# Fitting an antibody to a maize streak virus Rep domain

The target is the Rep endonuclease domain of replication-associated protein A from Maize streak virus genotype A, a circular single-stranded DNA virus. The site spans the end of a helix and nearby loops and strands, mixing hydrophobic and charged side chains.

Target sequence: SHRNANTFLTYPKCPENPEIACQMIWELVVRWIPKYILCAREAHKDGSLHLHALLQTEKPVRISDSRFFDINGFHPNIQSAKSVNRVRDYILKEPLAVFERGTF

The binder is an antibody Fv with a heavy chain (HC) and a light chain (LC), each numbered sequentially.

Starting design: VH: QVQLVQSGAEVKKPGSSVKVSCKASGYTFTDGLISWVRQAPGQGLEYLGIIVPKTGSTNYNEKFKGRVTITADKSTSTAYMELSSLRSEDTAVYYCARLPVPDDEDNDNIMVWGQGTMVTVSS VL: DVVMTQSPLSLPVTLGQPASISCRSSQSLLLVDGESALYWFQQRPGQSPRRLIYEASNRDSGVPDRFSGSGSGTDFTLKISRVEAEDVGVYYCMQFLRFPITFGQGTKLEIK

Computed backbone of the complex, before any changes:
Amino acid sequence: SHRNANTFLTYPKCPENPEIACQMIWELVVRWIPKYILCAREAHKDGSLHLHALLQTEKPVRISDSRFFDINGFHPNIQSAKSVNRVRDYILKEPLAVFERGTF
Amino acid sequence: QVQLVQSGAEVKKPGSSVKVSCKASGYTFTDGLISWVRQAPGQGLEYLGIIVPKTGSTNYNEKFKGRVTITADKSTSTAYMELSSLRSEDTAVYYCARLPVPDDEDNDNIMVWGQGTMVTVSS
Amino acid sequence: DVVMTQSPLSLPVTLGQPASISCRSSQSLLLVDGESALYWFQQRPGQSPRRLIYEASNRDSGVPDRFSGSGSGTDFTLKISRVEAEDVGVYYCMQFLRFPITFGQGTKLEIK
């Protein structure tokens, strides 16, 4: 379950284009008034591609379904972002591709 | 006191477009969502799409294949729904509805529907 | 899409008697706090819909207390403890957790 206005998503082994991923995630949360999203693709040690996202909404996202944020069958770990600045810095450390929408 | 007032009935030919307005009063227009729903004669309710007036973000029902466009004008507190490439099966009453977005502080919970706009598509 | 299924679709009721309408969703509508993203609407003849119940069990302001909602997750019920003439109309359930927003088929309540 998850109840927070600041959401950190980690999609392991997810090759999605960050722009497309941002659009999909943004559309899932329209009811909570999304204001910012950052998606970044990164390569892991084993050669697999991972996708990270930081999402901010005006109202807290209210879900209990762990599959709520699945995109194209890729299932993420869903966390609250305690420090949005640190999460954003983490996502932007060494990305292969990045997309942002809205205002941080 | 919260009210949505829609534009008047329209008669359209197949292939044309219709744009229905929905003017809000009695609340801060950017506090909430505006959804559009239609009802064909004798039928149930069907979702068309939704807009967040504050940001312009939208979601559309894929069944309309990009024929629907929803916009909001914050300066006039008015939402619009445009349906293009009209067909006879688009004959329906079109409603706008304000959907609340509750949060921990505001407890906004007011939902209202507009009076409906009859759109008739005939050759 | 989340499919919403209402039963019955036609509901003739004697004045003063109870009425019950069922709504089932193809996916769980459960929210984090134990509420469900399920809403009930009444549409009287010739009128716009009016919300009666929000988040499965909470009555809207101005809705008579003879209306009650119950259920969680996938199975929901709207009850009218004592039907009055003004209750004639069509009742819809709606989910608002996943897009597109979807409605049940409607239940037409009539006085027999």

Nothing here is measured: all structures and effects on binding are computed predictions. Each variant is built from and compared with the running best, and its mutations carry forward only if it improves on that design.

## The light-chain loops

Problem: Is the variant with LC V32F, D33Q and E55W predicted to bind more strongly?

Solution: No, its predicted binding is far weaker. Originally, LC V32 rests against target S1, R3 and R62, LC D33 pairs with both arginines, and LC E55 pairs with target R62. The variant cannot be placed reliably. Removing two acids from this basic patch may be costly, as may adding bulk.

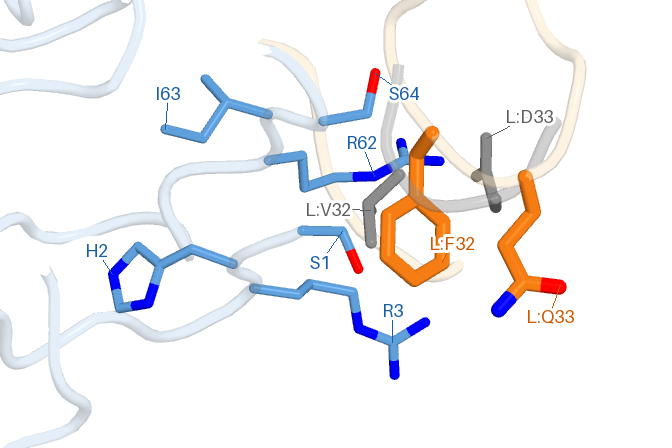
LC V32F and D33Q near target R3 and R62, with old side chains gray, new ones orange and target residues blue. The close-ups each come from a single predicted structure, whose polar contacts are dashed; the discussion ignores those that don't recur across predictions.

Problem: Evaluate LC V32I: better binder, worse binder, or equivalent?

Solution: A worse binder, by prediction. Isoleucine keeps contact with target S1 and R3 but trades R62 for H2, suggesting that the extra carbon fits less well here.

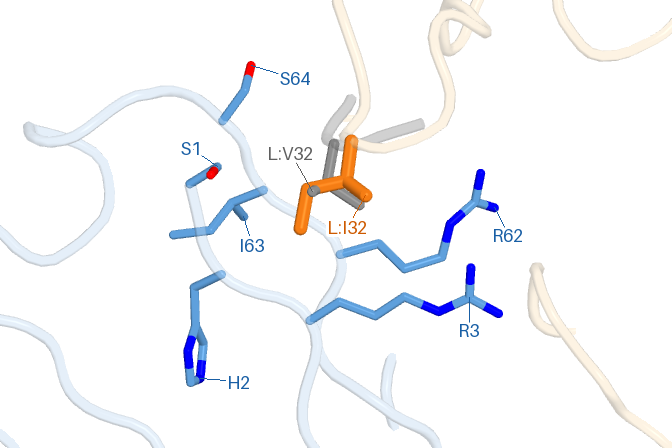
LC V32I beside target S1, H2, R3 and R62.

Problem: Rate LC L30H, D33Y and R98I together: helps, hurts, or neutral?

Solution: The set hurts predicted binding. LC H30 keeps the backbone hydrogen bond to target S64, but LC Y33 replaces two salt bridges with packing against target R3. LC I98 loses both the salt bridge to target D65 and the contact with F68. The individual costs cannot be separated.

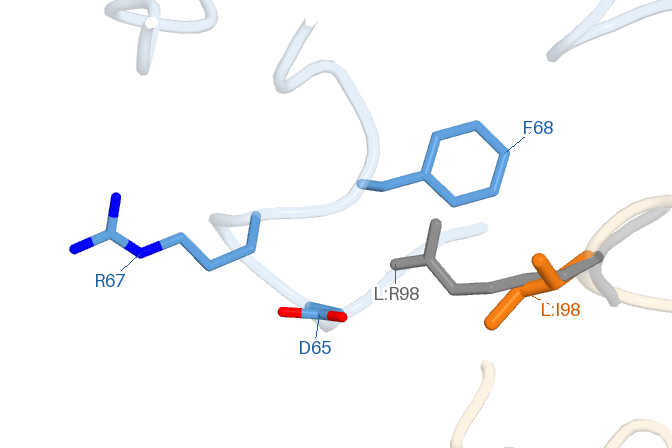
LC R98I near target D65, R67 and F68.

Problem: Does LC F96E strengthen the binder's hold on the target?

Solution: No, modelled binding gets weaker. The backbone hydrogen bond to target R31 survives, but the packing against it disappears, and glutamate forms no salt bridge in return. This arginine seems better served by phenylalanine's flat face than by an opposite charge.

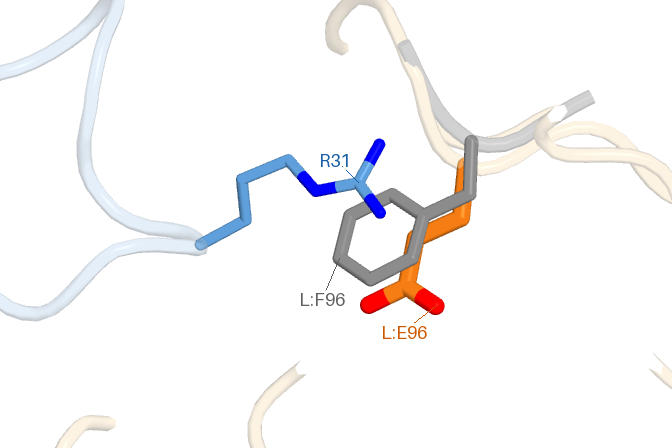
LC F96E beside target R31.

Problem: Can LC F99L be regarded as beneficial for engaging the target?

Solution: Yes, it is predicted to be beneficial, and the variant becomes the running best. Phenylalanine touches target V30, whereas leucine touches both E27 and V30. HC N59 gains a hydrogen bond to target E27 and LC V32 reaches target I63, although LC L30 loses its bond to target S64. The smaller hydrophobic side chain may let its neighbours settle more favourably.

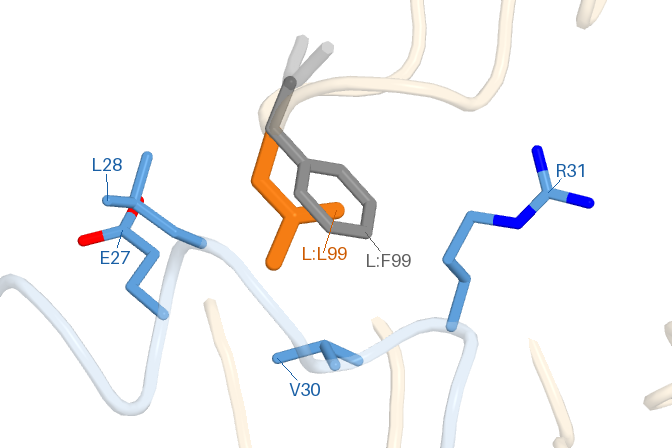
LC F99L near target E27, L28, V30 and R31.

## Around the target helix

Problem: Is the combination of HC N59K with LC F96W and R98H favourable for binding?

Solution: No, the prediction is unfavourable. HC K59 exchanges the hydrogen bond to target E27 for packing and a salt bridge. LC W96 and H98 retain the contacts with target R31 and F68 respectively, and HC L33 gains target V30. These contacts do not explain the decline.

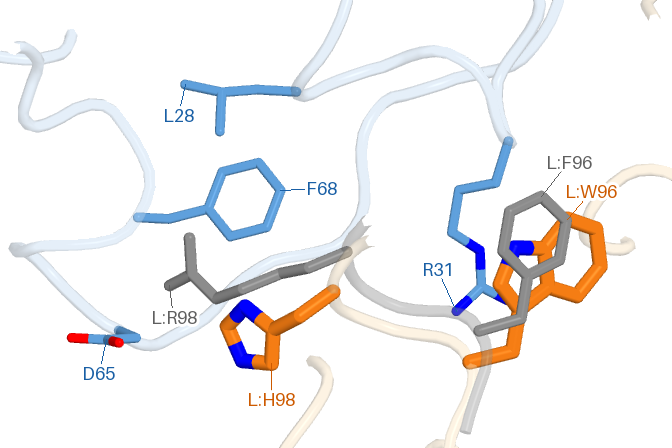
LC F96W and R98H near target R31, D65 and F68.

Problem: Is the HC N59G variant predicted to bind more strongly?

Solution: No, it is expected to bind more weakly. Glycine gives up the hydrogen bond to target E27 and makes no lasting contact. That loss, or a more flexible backbone, could account for the result.

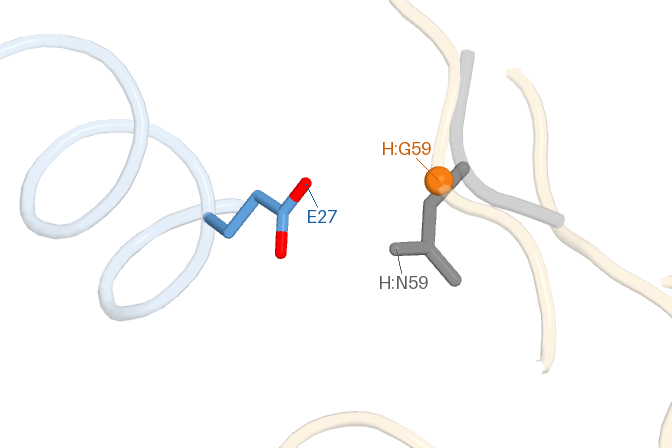
HC N59G beside target E27.

Problem: Evaluate HC V52Q: better binder, worse binder, or equivalent?

Solution: About equivalent in the prediction, so the running best stands. Glutamine lies against target I33, as valine does. HC L33 gains contact with target V30 and HC S57 bonds to target R101, while HC N59 and D103 lose their links to target E27 and K59 respectively. The gains and losses may cancel.

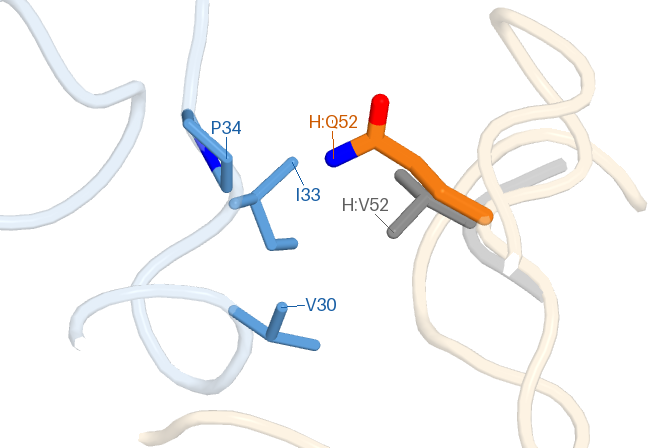
HC V52Q near target V30, I33 and P34.

Problem: Rate HC I50F with LC Y39K and R98M: helps, hurts, or neutral?

Solution: The set greatly hurts predicted binding, and no trustworthy arrangement of the complex emerges. In the running best, LC Y39 hydrogen-bonds to target R31, LC R98 leans on target F68, and HC I50 has no consistent target contact. Lysine near target R31 could be repelled, but no mutation is tested alone.

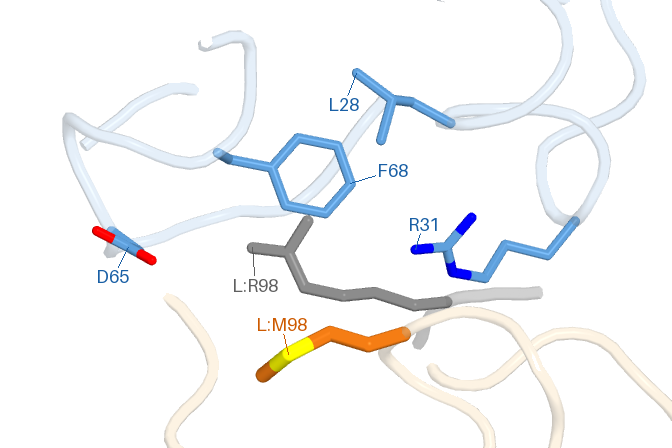
LC R98M near target L28, R31, D65 and F68.

Problem: Do HC V52Q and S57Y with LC P100S strengthen the binder's hold?

Solution: Yes, computed binding strengthens, and all three join the running best. HC Q52 trades packing on target I33 for hydrogen bonds to W26 and the backbone of P34. HC Y57 replaces serine's bond to target W26 with packing across W26, E27 and V30, a surface plausibly suited to a broad ring. LC position 100 makes no stable target contact either way.

Nearby, HC L33 and T55 gain target V30 and W26 respectively, while HC D104 loses its salt bridge to target R3. Since HC V52Q alone is neutral, the gain appears to need at least one of its companions.

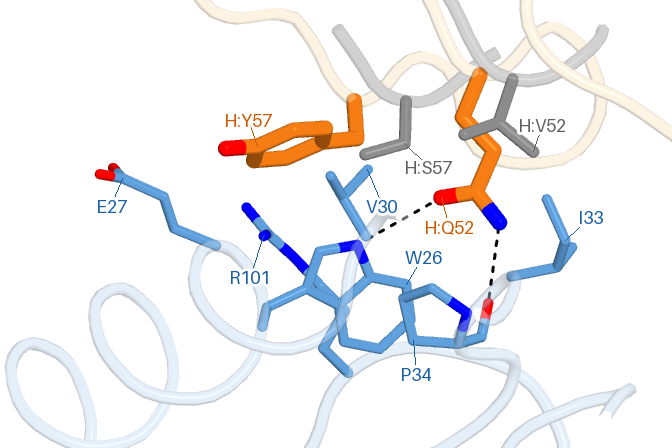
HC S57Y and V52Q near target W26, E27, V30 and P34.

## The central loop and basic edge

Problem: Can HC L33M and N59H with LC L31W be regarded as beneficial?

Solution: No, they are predicted to be strongly detrimental. HC M33 keeps target V30 but loses I33. HC H59 turns a glancing contact with target E27 into packing and a hydrogen bond, and LC W31 adds target R62 to its contacts with R31, W32 and S64.

Elsewhere, HC K54 and D104 gain contacts, while HC Y57 loses target E27 and LC D33 loses target R3. The contacts do not explain so large a drop.

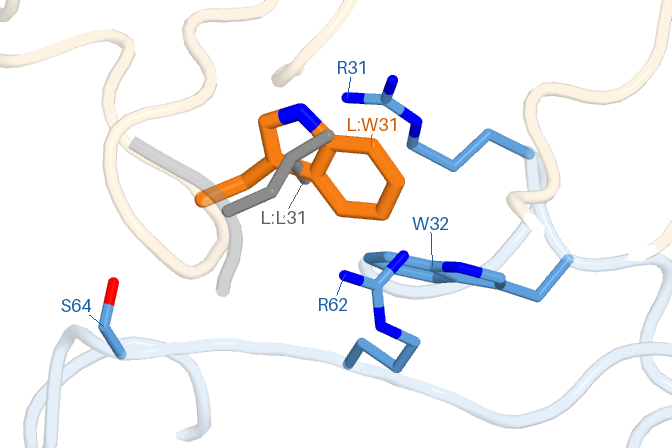
LC L31W among target R31, W32, R62 and S64.

Problem: Is LC D33E a favourable change for binding?

Solution: Yes, it is predicted to be favourable and enters the running best. Aspartate forms a salt bridge with target R3, whereas the longer glutamate keeps the charge but has no persistent partner. The contacts leave this improvement unexplained.

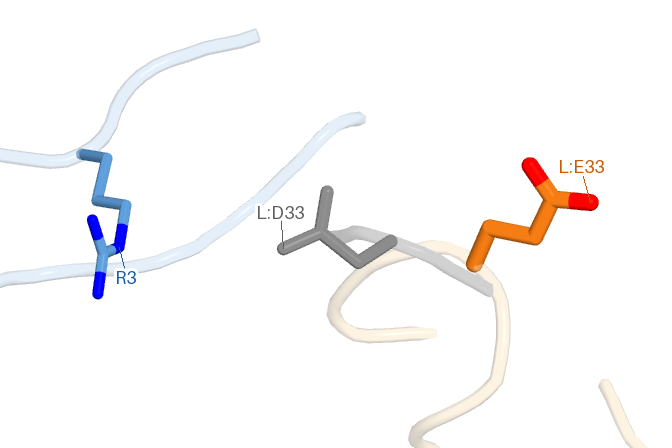
LC D33E near target R3.

Problem: Is the HC N109E variant predicted to bind more strongly?

Solution: No, predicted binding is comparable, and the mutation is not kept. Neither side chain steadily engages the target, which may explain the tolerance, although HC P102 loses contact with target W32.

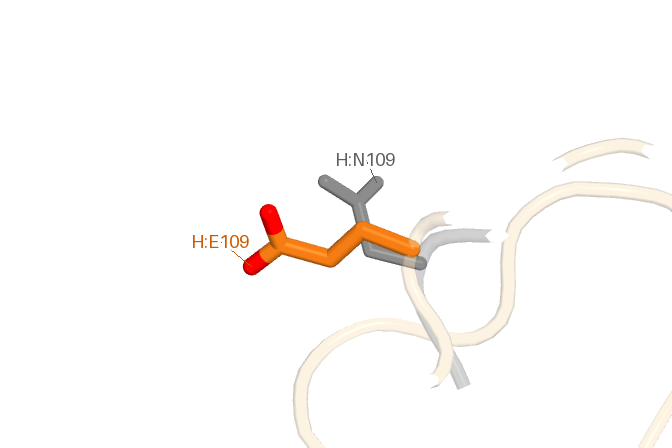
HC N109E, with no target residue close enough to draw.

Problem: Evaluate HC D103E with LC V32S and L99F: better binder, worse binder, or equivalent?

Solution: A far worse binder, by prediction. HC E103 only grazes the target, as aspartate does. LC S32 still meets target R62 and I63, and LC F99 still meets target E27 and V30.

However, LC L31 loses its backbone hydrogen bonds with target S64, and HC P102 loses target W32. These losses may outweigh new salt bridges to target R3 and R62 and a new hydrogen bond to target E27, but no single mutation can be blamed.

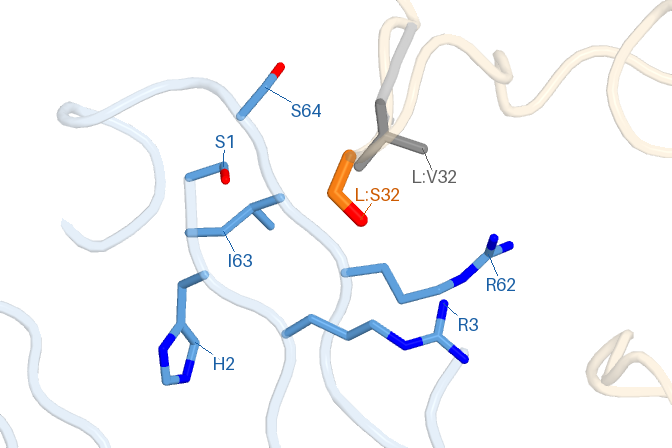
LC V32S near target R3, R62, I63 and S64.

Problem: Rate HC D104T: helps, hurts, or neutral?

Solution: Neutral for predicted binding, so it is left behind. Aspartate has no regular target partner in the running best, and threonine merely brushes target R62. The charge here seems dispensable.

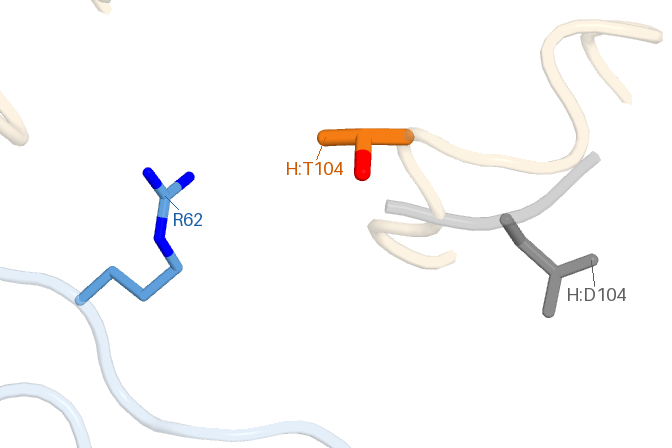
HC D104T near target R62, with the old binder laid onto the new pose.

## Where LC CDR3 meets the helix

Problem: Does LC L99F alone strengthen the binder's hold?

Solution: No, modelled binding gets weaker. Both side chains touch target E27 and V30, but restoring phenylalanine costs LC F96 its contact with target V30. Leucine's advantage therefore seems to lie in accommodating its neighbours.

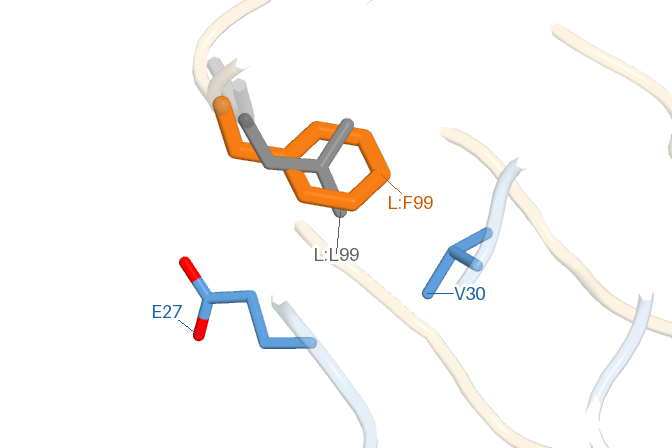
LC L99F beside target E27 and V30.

Problem: Can LC L99D be regarded as beneficial for engaging the target?

Solution: No, it is predicted to be detrimental. Aspartate still touches target E27 and V30, but brings a negative charge close to that glutamate, probably causing repulsion. LC F96 loses target V30, and LC L97 and R98 both lose target F68, with LC R98 meeting target L28 instead.

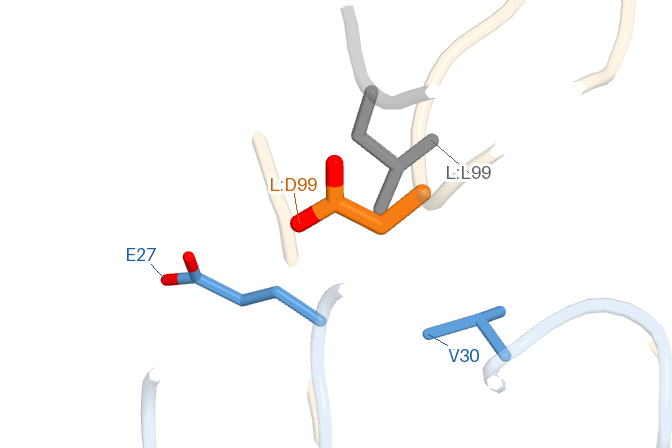
LC L99D beside target E27 and V30.

## The whole interface

The overall best design carries HC V52Q and S57Y with LC D33E, F99L and P100S. It is predicted to bind far better than the start, with a confidently modelled interface.

Final design: VH: QVQLVQSGAEVKKPGSSVKVSCKASGYTFTDGLISWVRQAPGQGLEYLGIIQPKTGYTNYNEKFKGRVTITADKSTSTAYMELSSLRSEDTAVYYCARLPVPDDEDNDNIMVWGQGTMVTVSS VL: DVVMTQSPLSLPVTLGQPASISCRSSQSLLLVEGESALYWFQQRPGQSPRRLIYEASNRDSGVPDRFSGSGSGTDFTLKISRVEAEDVGVYYCMQFLRLSITFGQGTKLEIK

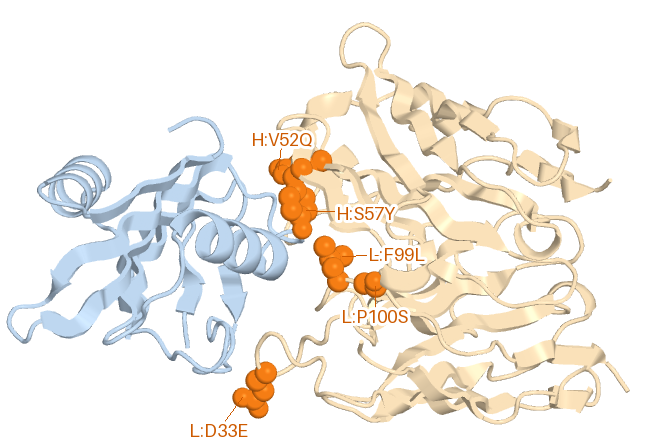
The final complex, with the target pale blue, the binder pale orange and side chains that differ from the start as orange spheres.

The predictions favour hydrophobic and aromatic coverage of target W26 through I33. In the final model, HC Y57 and LC L99 cover target E27 and V30, HC L33 spans target V30 and I33, and LC F96 and Y39 hold target R31. HC Q52 supplies hydrogen bonds to target W26 and P34, though its benefit, like that of HC Y57, is seen only within a combination.

Around this centre, the favoured design keeps the LC L31 backbone bonded to target S64, a compact valine at LC 32, and LC L97 and R98 against target F68. Salt bridges join HC K54, HC D108 and LC E35 to target E58, K59 and R62 respectively. Glutamate is preferred at LC 33 despite lacking a steady partner.

The predictions disfavour acids at LC 96 and 99, phenylalanine at LC 99, isoleucine at LC 32 and glycine at HC 59. They also caution against chasing extra salt bridges at the expense of existing packing and backbone hydrogen bonds.